# Design review: a nanobody against a probable Xanthomonas secretion apparatus protein

The nanobody covered a mostly helical surface on its target, a probable Xanthomonas secretion apparatus protein from Pseudomonadota. Hydrophobic patches there lay beside acidic side chains, with arginines in the adjoining loops. All structures and effects on binding described here were computed, and none was measured.

Target sequence: MGTDIDIVSLLRQVLQEIGCADKMDDVVSPHLPLCINLRDGSEIRIDTSSDGVLFIAPMPSVTEEILAHASTLLARFLLRPPNPLFSPCRPVIVWYEDGLSLQAQLIADAQRMPEFRDALEYFFDETCALLHIVRD

Starting nanobody: QVQLVESGGGLVQPRGSLRLSCAASGFTVRYSTMSWYRQAPGKEREMVSTIYGNPGITNYSDSVKGRFTISRDNAKNTVYLHMNSLKPEDTAVYYCNAKRLSGDPWGQGTQVTVSS

Backbone model:
């Protein structure tokens, strides 16, 4: 199958089209996530090592006290409308081994232009919103 | 082509009101992090207000809380800053800004002058 090769090319194409090809780390292994370095020092990872394509935005150092303080805003974030580019229907908040993160499974039909660009930009927007909720 | 265009600035009396508009093209404001900043002569650009996500979470600097309101009209792809109870210290060039993966585009700004 050729799906994983297409994701690297799609990401390079998107980053070139928007003028930030230098945000992408060099790919050193097909088993390691692709990384996009953001202006505030955070990152978006794209993991293609399993079946499908997973977007990940890690948000380290979130404590239970921070979550309690942010609980009303988190509830509003969770109730946001679905986006059909993702399975099952939207990026999800996950608290697991690496702390808090936003994660999203990209549907197969979105592994093409322009859907891939739209999905990446949407995931970036959601990452920014969640970062505000947990850092502010 | 991403573009932000501010309008609605002008000369206003103290305690007056203005509405600034930021029309966006090349992306949808519906999900975007959009901000108003201002810069007075001799000062650094400072955040005034930000709206995030959908349906939209709003944040304000302490200096404008209770007086300014940020809002968004998704059908017109436009963000507004409603400014009430204006003071001479609100005099500045007001800039619209968006957070984009490619960078943080800025408008060219609109002057607000509150005469004393």
């Amino acid at each position: 199958m050729g799906t994983d090769i297409d994701i690297v090319s799609l990401l390079r194409q998107v980053l070139q089209e928007i003028g930030c090809a230098d945000k992408m780390d060099d790919v050193v292994s097909p088993h390691l996530p692709l990384c996009i370095n953001l202006r505030d020092g955070s990152e978006i990872r794209i993991d293609t090592s399993s079946d499908g394509v997973l977007f990940i935005a890690p948000m380290p150092s979130v404590t239970e006290e921070i979550l309690a303080h942010a609980s009303t805003l988190l509830a509003r974030f969770l109730l946001r409308p679905p986006n059909p580019l993702f399975s099952p229907c939207r990026p999800v908040i996950v608290w697991y081994e690496d702390g808090l993160s936003l994660q999203a499974q990209l549907i197969a039909d979105a592994q093409r232009m322009p859907e891939f660009r739209d999905a990446l930009e949407y995931f970036f927007d959601e990452t920014c919103a969640l970062l505000h909720i947990v850092r502010d | 082509q991403v573009q932000l265009v501010e309008s609605g600035g002008g000369l206003v009396q103290p305690r007056g009101s203005l509405r600034l508009s930021c029309a966006a093209s090349g992306f949808t404001v519906r999900y975007s992090t959009m901000s108003w900043y201002r810069q007075a002569p001799g000062k650094e650009r400072e955040m005034v207000s930000t709206i995030y996500g959908n349906p939209g979470i709003t944040n304000y600097s302490d200096s404008v809380k209770g007086r300014f309101t940020i809002s968004r009209d998704n059908a017109k792809n436009t963000v507004y800053l409603h400014m009430n109870s204006l003071k001479p210290e609100d005099t500045a060039v007001y800039y619209c800004n968006a957070k984009r993966l490619s960078g943080d585009p800025w408008g060219q700004g609109t002057q607000v002058t509150v005469s004393s």

Numbering is sequential along each chain and follows no antibody scheme. At the start, Y31 in the binder's CDR1 loop lay against target Y122 and D125, while CDR2 reached target R76, P81, A129, H132 and I133. CDR3 set L101 against target I18, L120 and F124, with salt bridges nearby. Each design was made from the incumbent, the best design so far, and compared with it. All substitutions were in the binder.

## 1. P55A

P55, in CDR2, had no steady contact with the target. With alanine there, the design was predicted to bind more tightly and became the incumbent. A55 rested against target F77 and R80, and binder N54 gained hydrogen bonds to target Y122 and the P81 backbone, although contacts with target D125 were lost. Removing the proline ring may have freed the loop to settle closer.

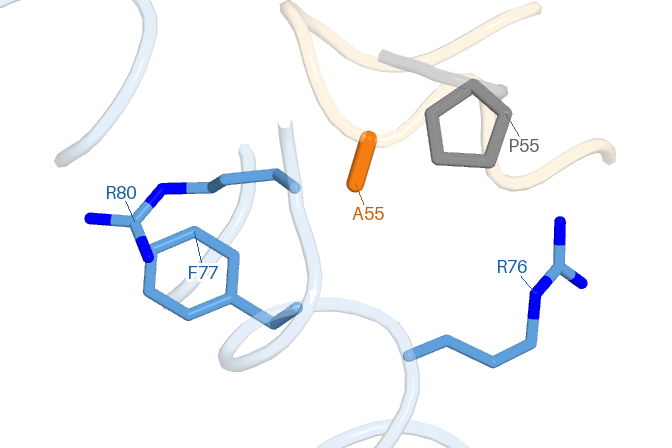
P55A near target R76, F77 and R80, with the old side chain gray, the new one orange and target residues blue. Dashes in these pictures mark polar contacts in a single prediction; some don't hold up in repeat predictions, and the text doesn't count them.

## 2. N54L and K99L

N54 hydrogen-bonded to target Y122 and the P81 backbone, while K99, in CDR3, lay against target F124 and C128. The design underperformed badly in silico. L99 kept the lysine's partners, and L54 touched P81 and Y122 without hydrogen bonds. A larger hydrophobic residue may suit the partly polar surroundings of position 54 poorly, but neither substitution was tested alone.

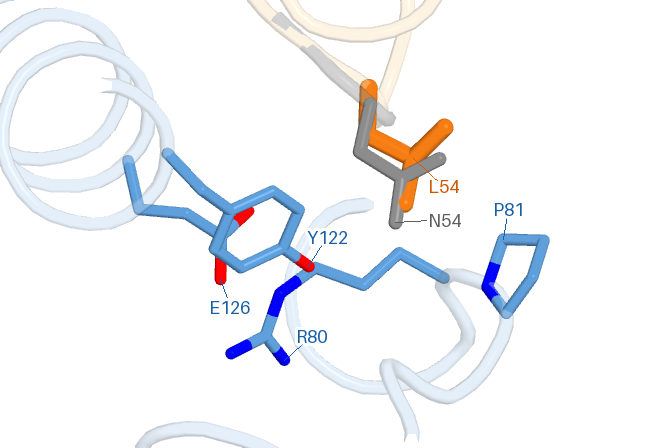
N54L beside target R80, P81, Y122 and E126.

## 3. Y52R and A55V

In CDR2, Y52 covered target A129 and H132 and hydrogen-bonded to the histidine, and A55 touched target F77 and R80. By the model, this design was far less likely to bind. It could not be placed reliably on the target. Loss of the aromatic ring or crowding by the branched valine could have been responsible.

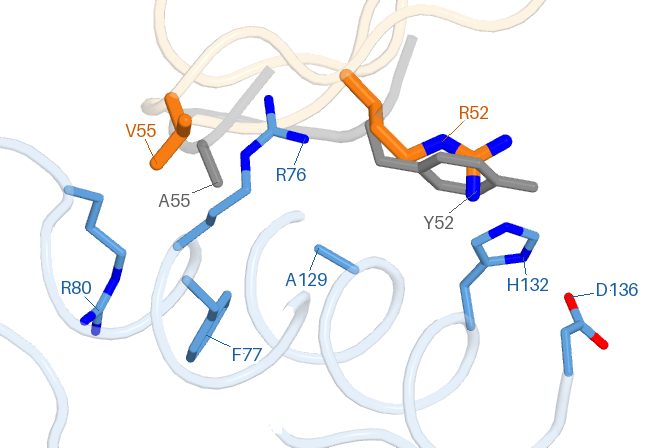
Y52R and A55V with target F77, R80, A129 and H132.

## 4. N54M and S102K

Methionine replaced the asparagine bonded to target P81 and Y122, and lysine replaced a CDR3 serine that touched target I18. Predicted binding was much weaker. M54 lay against target R80, P81 and Y122 without hydrogen bonds. K102 kept I18 and made a backbone hydrogen bond to target R39, while binder R100 and L101 lost contacts with target E121. Hydrophobic bulk at 54 was again a suspect, as was the disturbance of CDR3.

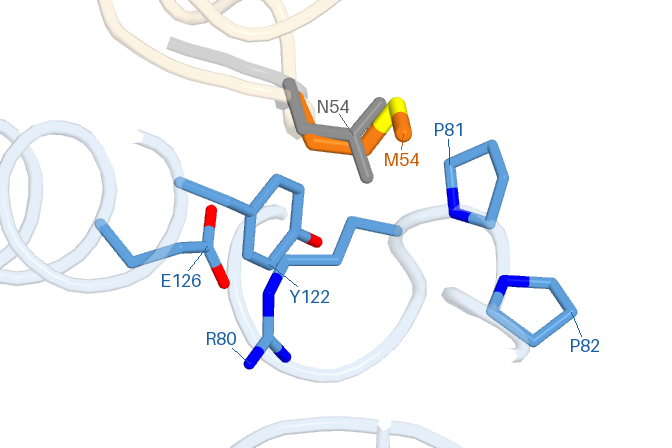
N54M among target R80, P81, Y122 and E126.

## 5. S32A and Y52G

S32, in CDR1, only grazed target D125, whereas Y52 sat on target A129 and H132. The pair proved far inferior by the score, and no dependable complex emerged. Since glycine removed the whole tyrosine side chain, Y52G seemed the likelier cause, though S32A could not be cleared.

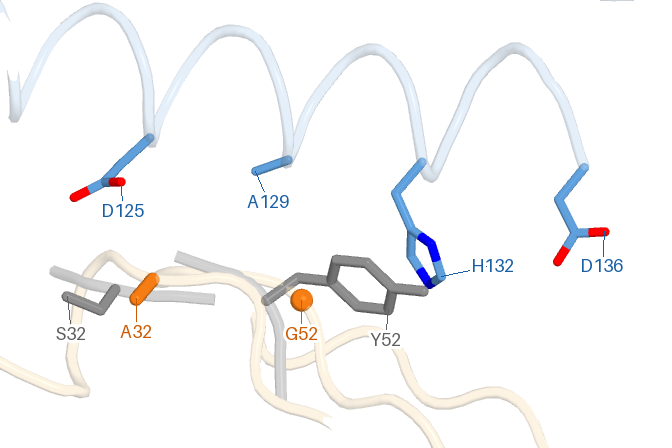
Y52G and S32A near target D125, A129, H132 and D136.

## 6. L101R and S102T

L101 nestled against target I18, L120 and F124 and made a backbone hydrogen bond to target E121. Its neighbor S102 also touched I18. The model rated the design much less likely to bind and left its position uncertain. Arginine probably fitted badly because it brought a charge to a hydrophobic patch, but the threonine's share was unknown.

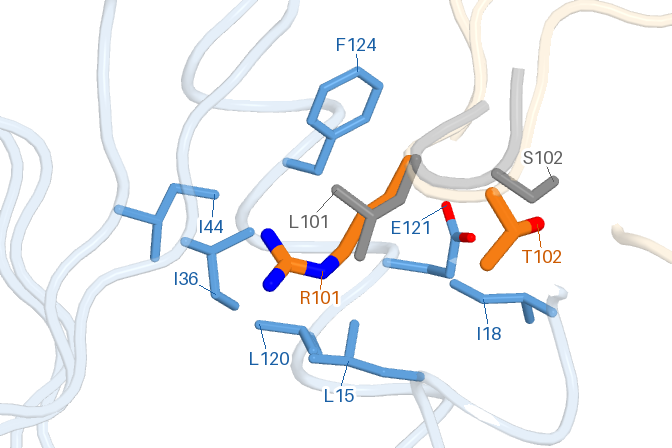
L101R and S102T laid onto the incumbent's pose, with target I18, L120, E121 and F124.

## 7. Y52K and N59T

Both CDR2 residues touched target H132, and Y52 also reached target A129. This design was predicted to bind more weakly. K52 stayed against H132 and formed a salt bridge with target D136, which T59 only brushed. The hydrogen bond to H132 disappeared, as did contacts from binder A55 to target F77 and from binder K99 to target F124. The new charge pair apparently could not make up for these losses.

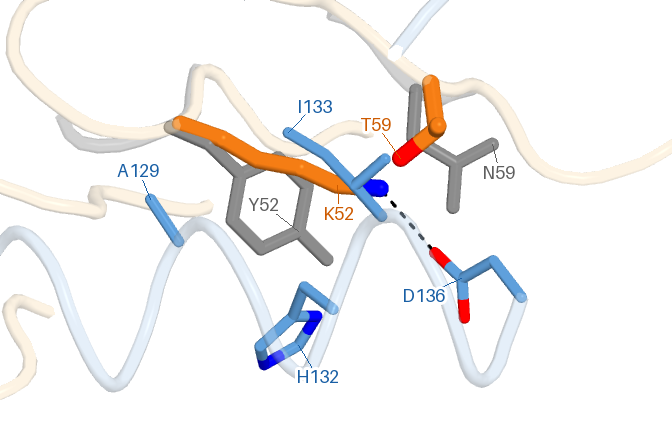
Y52K and N59T with target A129, H132, I133 and D136.

## 8. R30Y and G103D

R30 in CDR1 scarcely reached target P81, and G103 in CDR3 was similarly marginal to target R39. In silico, the design underperformed the incumbent. Both new residues stayed peripheral, and D103 formed no salt bridge with R39. Small gains in CDR2 came with a lost contact between binder R100 and target E121, so the contacts offered no clear explanation.

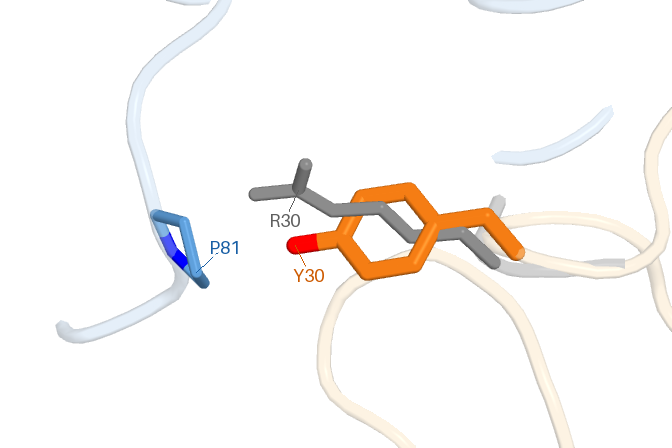
R30Y beside target P81.

## 9. S32Y and I57Q

S32 lay at the fringe of target D125, and I57, in CDR2, pressed against target R76 and I133. By the score, the result was far inferior, with no trustworthy binding geometry. Glutamine may have given up useful hydrophobic contact, or tyrosine may have been too large for position 32.

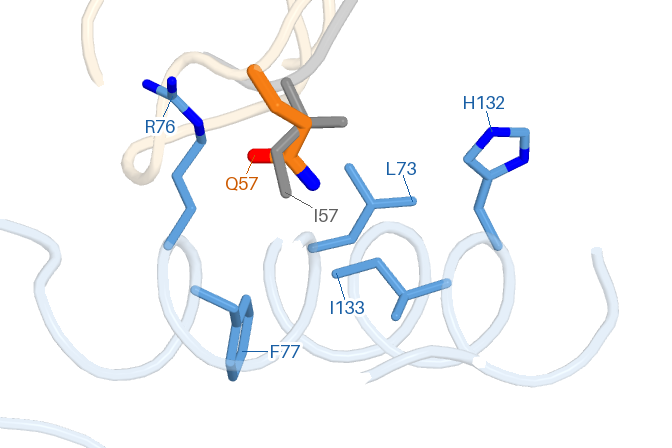
I57Q with target L73, R76, F77 and I133.

## 10. K99E and R100K

K99 lay along target F124 and C128, and R100 formed a salt bridge with target E121. The design outperformed the incumbent in silico and replaced it, carrying both substitutions forward with P55A. E99 touched and hydrogen-bonded to target H132, while K100 paired with target D125. Binder Y52 lost its hydrogen bond to H132 but gained contact with target I133, and binder Y31 regained D125. The rearranged polar contacts, or less positive charge facing an acidic helix, may explain the gain, which could not be assigned to either substitution alone.

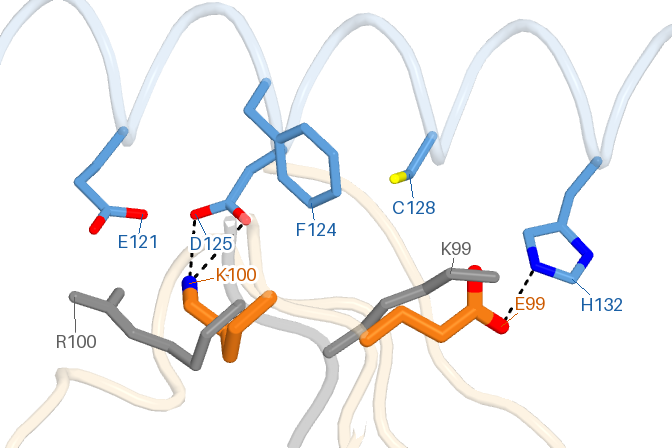
K99E and R100K with target E121, F124, D125, C128 and H132.

## 11. I57Q and K100N

In the new incumbent, I57 touched target R76, F77 and I133, and K100 held the salt bridge to target D125. Binding became far less likely, by the model, and no reliable placement was found. Both designs containing I57Q had now fared poorly, suggesting a preference for a hydrophobic residue there. However, removing the charge at 100 could also account for this result.

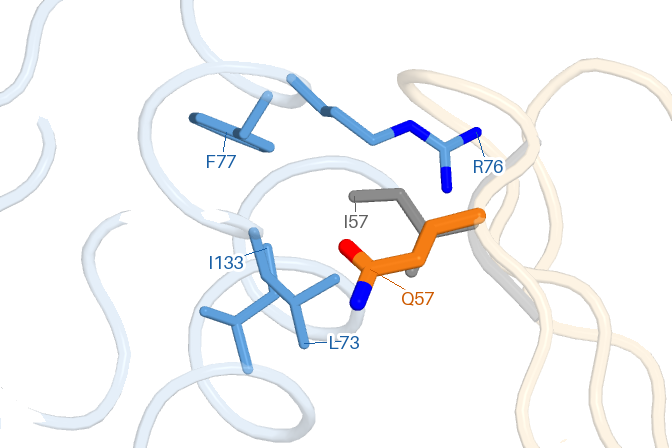
I57Q laid onto the incumbent's pose, near target L73, R76, F77 and I133.

## 12. T33R and N59D

T33, in CDR1, rested on target H132, while N59 hardly touched target D136. The design was predicted to bind far more weakly. R33 left H132 and only skimmed target D125. D59 touched H132 but brought its negative charge close to D136. That repulsion and a poor fit for the long arginine were both plausible causes.

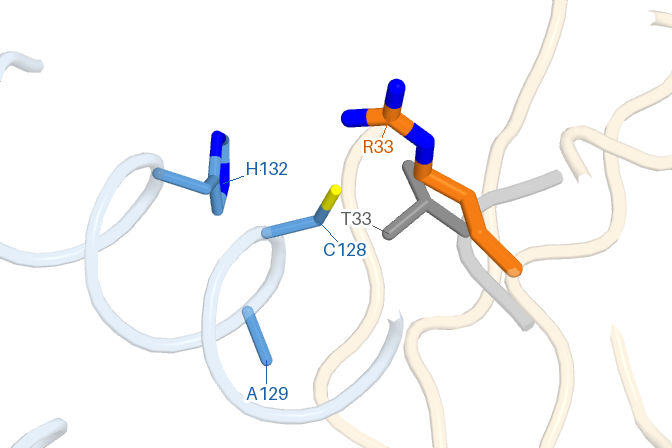
T33R near target C128, A129 and H132.

## 13. G53S

G53, in CDR2, made only glancing contact with target A129. The design was about level by the score, so the incumbent stayed. S53 brushed target F77, R80 and A129. Binder N54 lost both hydrogen bonds, while binder L101 gained a backbone hydrogen bond to target R39. Either these changes offset each other or the N54 bonds contributed little.

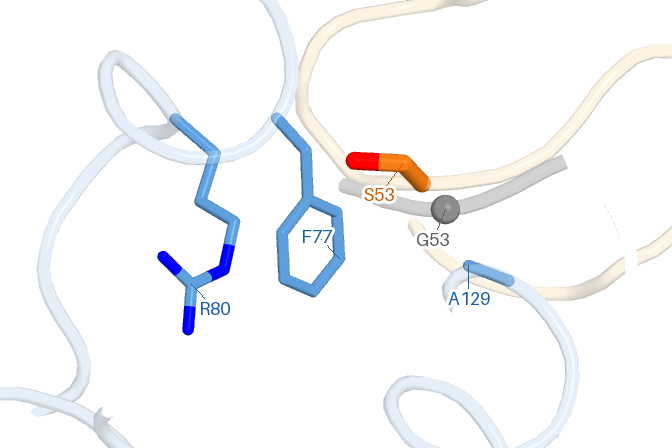
G53S with target F77, R80 and A129.

## 14. N54S

N54 leaned on target R80 and P81 and hydrogen-bonded to target Y122 and the P81 backbone. Predicted binding was essentially unchanged, and the substitution was not kept. S54 hydrogen-bonded to target E126 instead. The position thus appeared to accept a small polar residue even with a different partner.

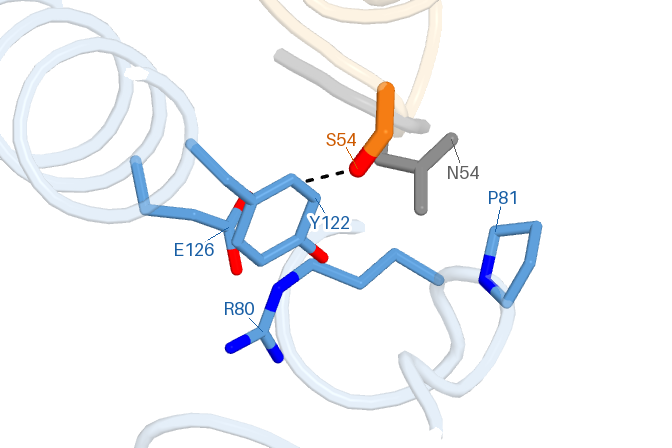
N54S among target R80, P81, Y122 and E126.

## 15. Y52E and L101G

Y52 covered target A129, H132 and I133, and L101 covered target I18, L120 and F124. The design underperformed by a wide margin in silico, and its bound arrangement was uncertain. Stripping large side chains from both patches probably removed too much hydrophobic contact, though their separate costs were unknown.

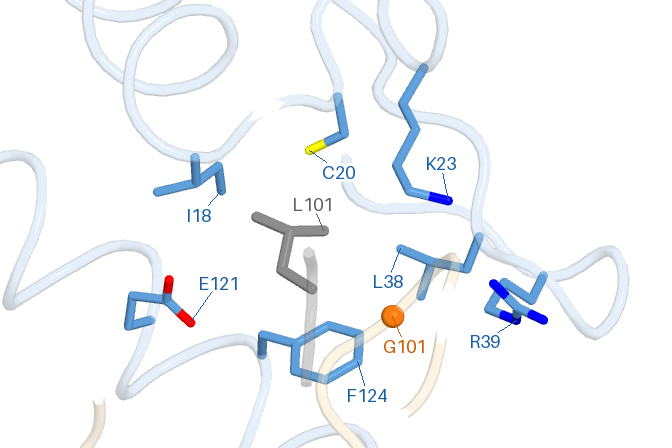
L101G laid onto the incumbent's pose, with target I18, L38, R39, E121 and F124.

## The final design and what the target wants

Design 10, carrying P55A, K99E and R100K, was the best overall. It was far superior to the starting nanobody by the score, and its interface was predicted with confidence.

Final nanobody: QVQLVESGGGLVQPRGSLRLSCAASGFTVRYSTMSWYRQAPGKEREMVSTIYGNAGITNYSDSVKGRFTISRDNAKNTVYLHMNSLKPEDTAVYYCNAEKLSGDPWGQGTQVTVSS

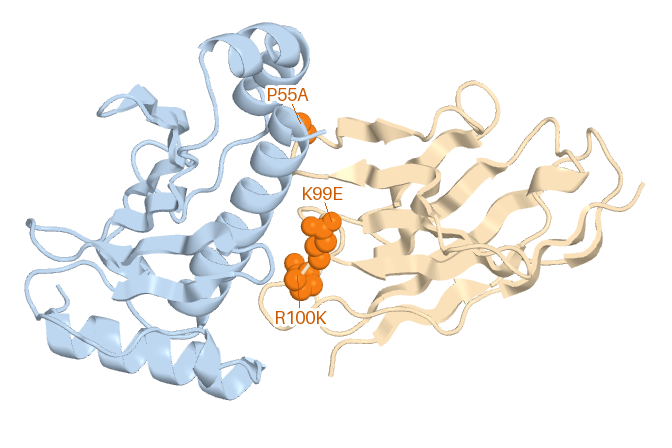
The final complex, with the target pale blue, the binder pale orange and the side chains from P55A, K99E and R100K as orange spheres.

The predictions favored hydrophobic cover on two parts of the target. Binder L101 served the patch of I18, L120 and F124, while the binder's aromatic Y52 and aliphatic I57 together covered target R76, F77, A129, H132 and I133. Every design that replaced one of these three did worse, although each carried a second substitution. In CDR2, the model preferred alanine to proline at 55, the only gain traced to a single substitution, and accepted either asparagine or serine at 54.

Around these residues, the favored polar arrangement paired binder E99 with target H132, binder K100 with target D125 and binder D104, which was never varied, with target R39. On the evidence of paired substitutions, the predictions argued against charge or glycine at 52 and 101, glutamine at 57, larger hydrophobic residues at 54, arginine at 33, and an acid at 59 beside target D136.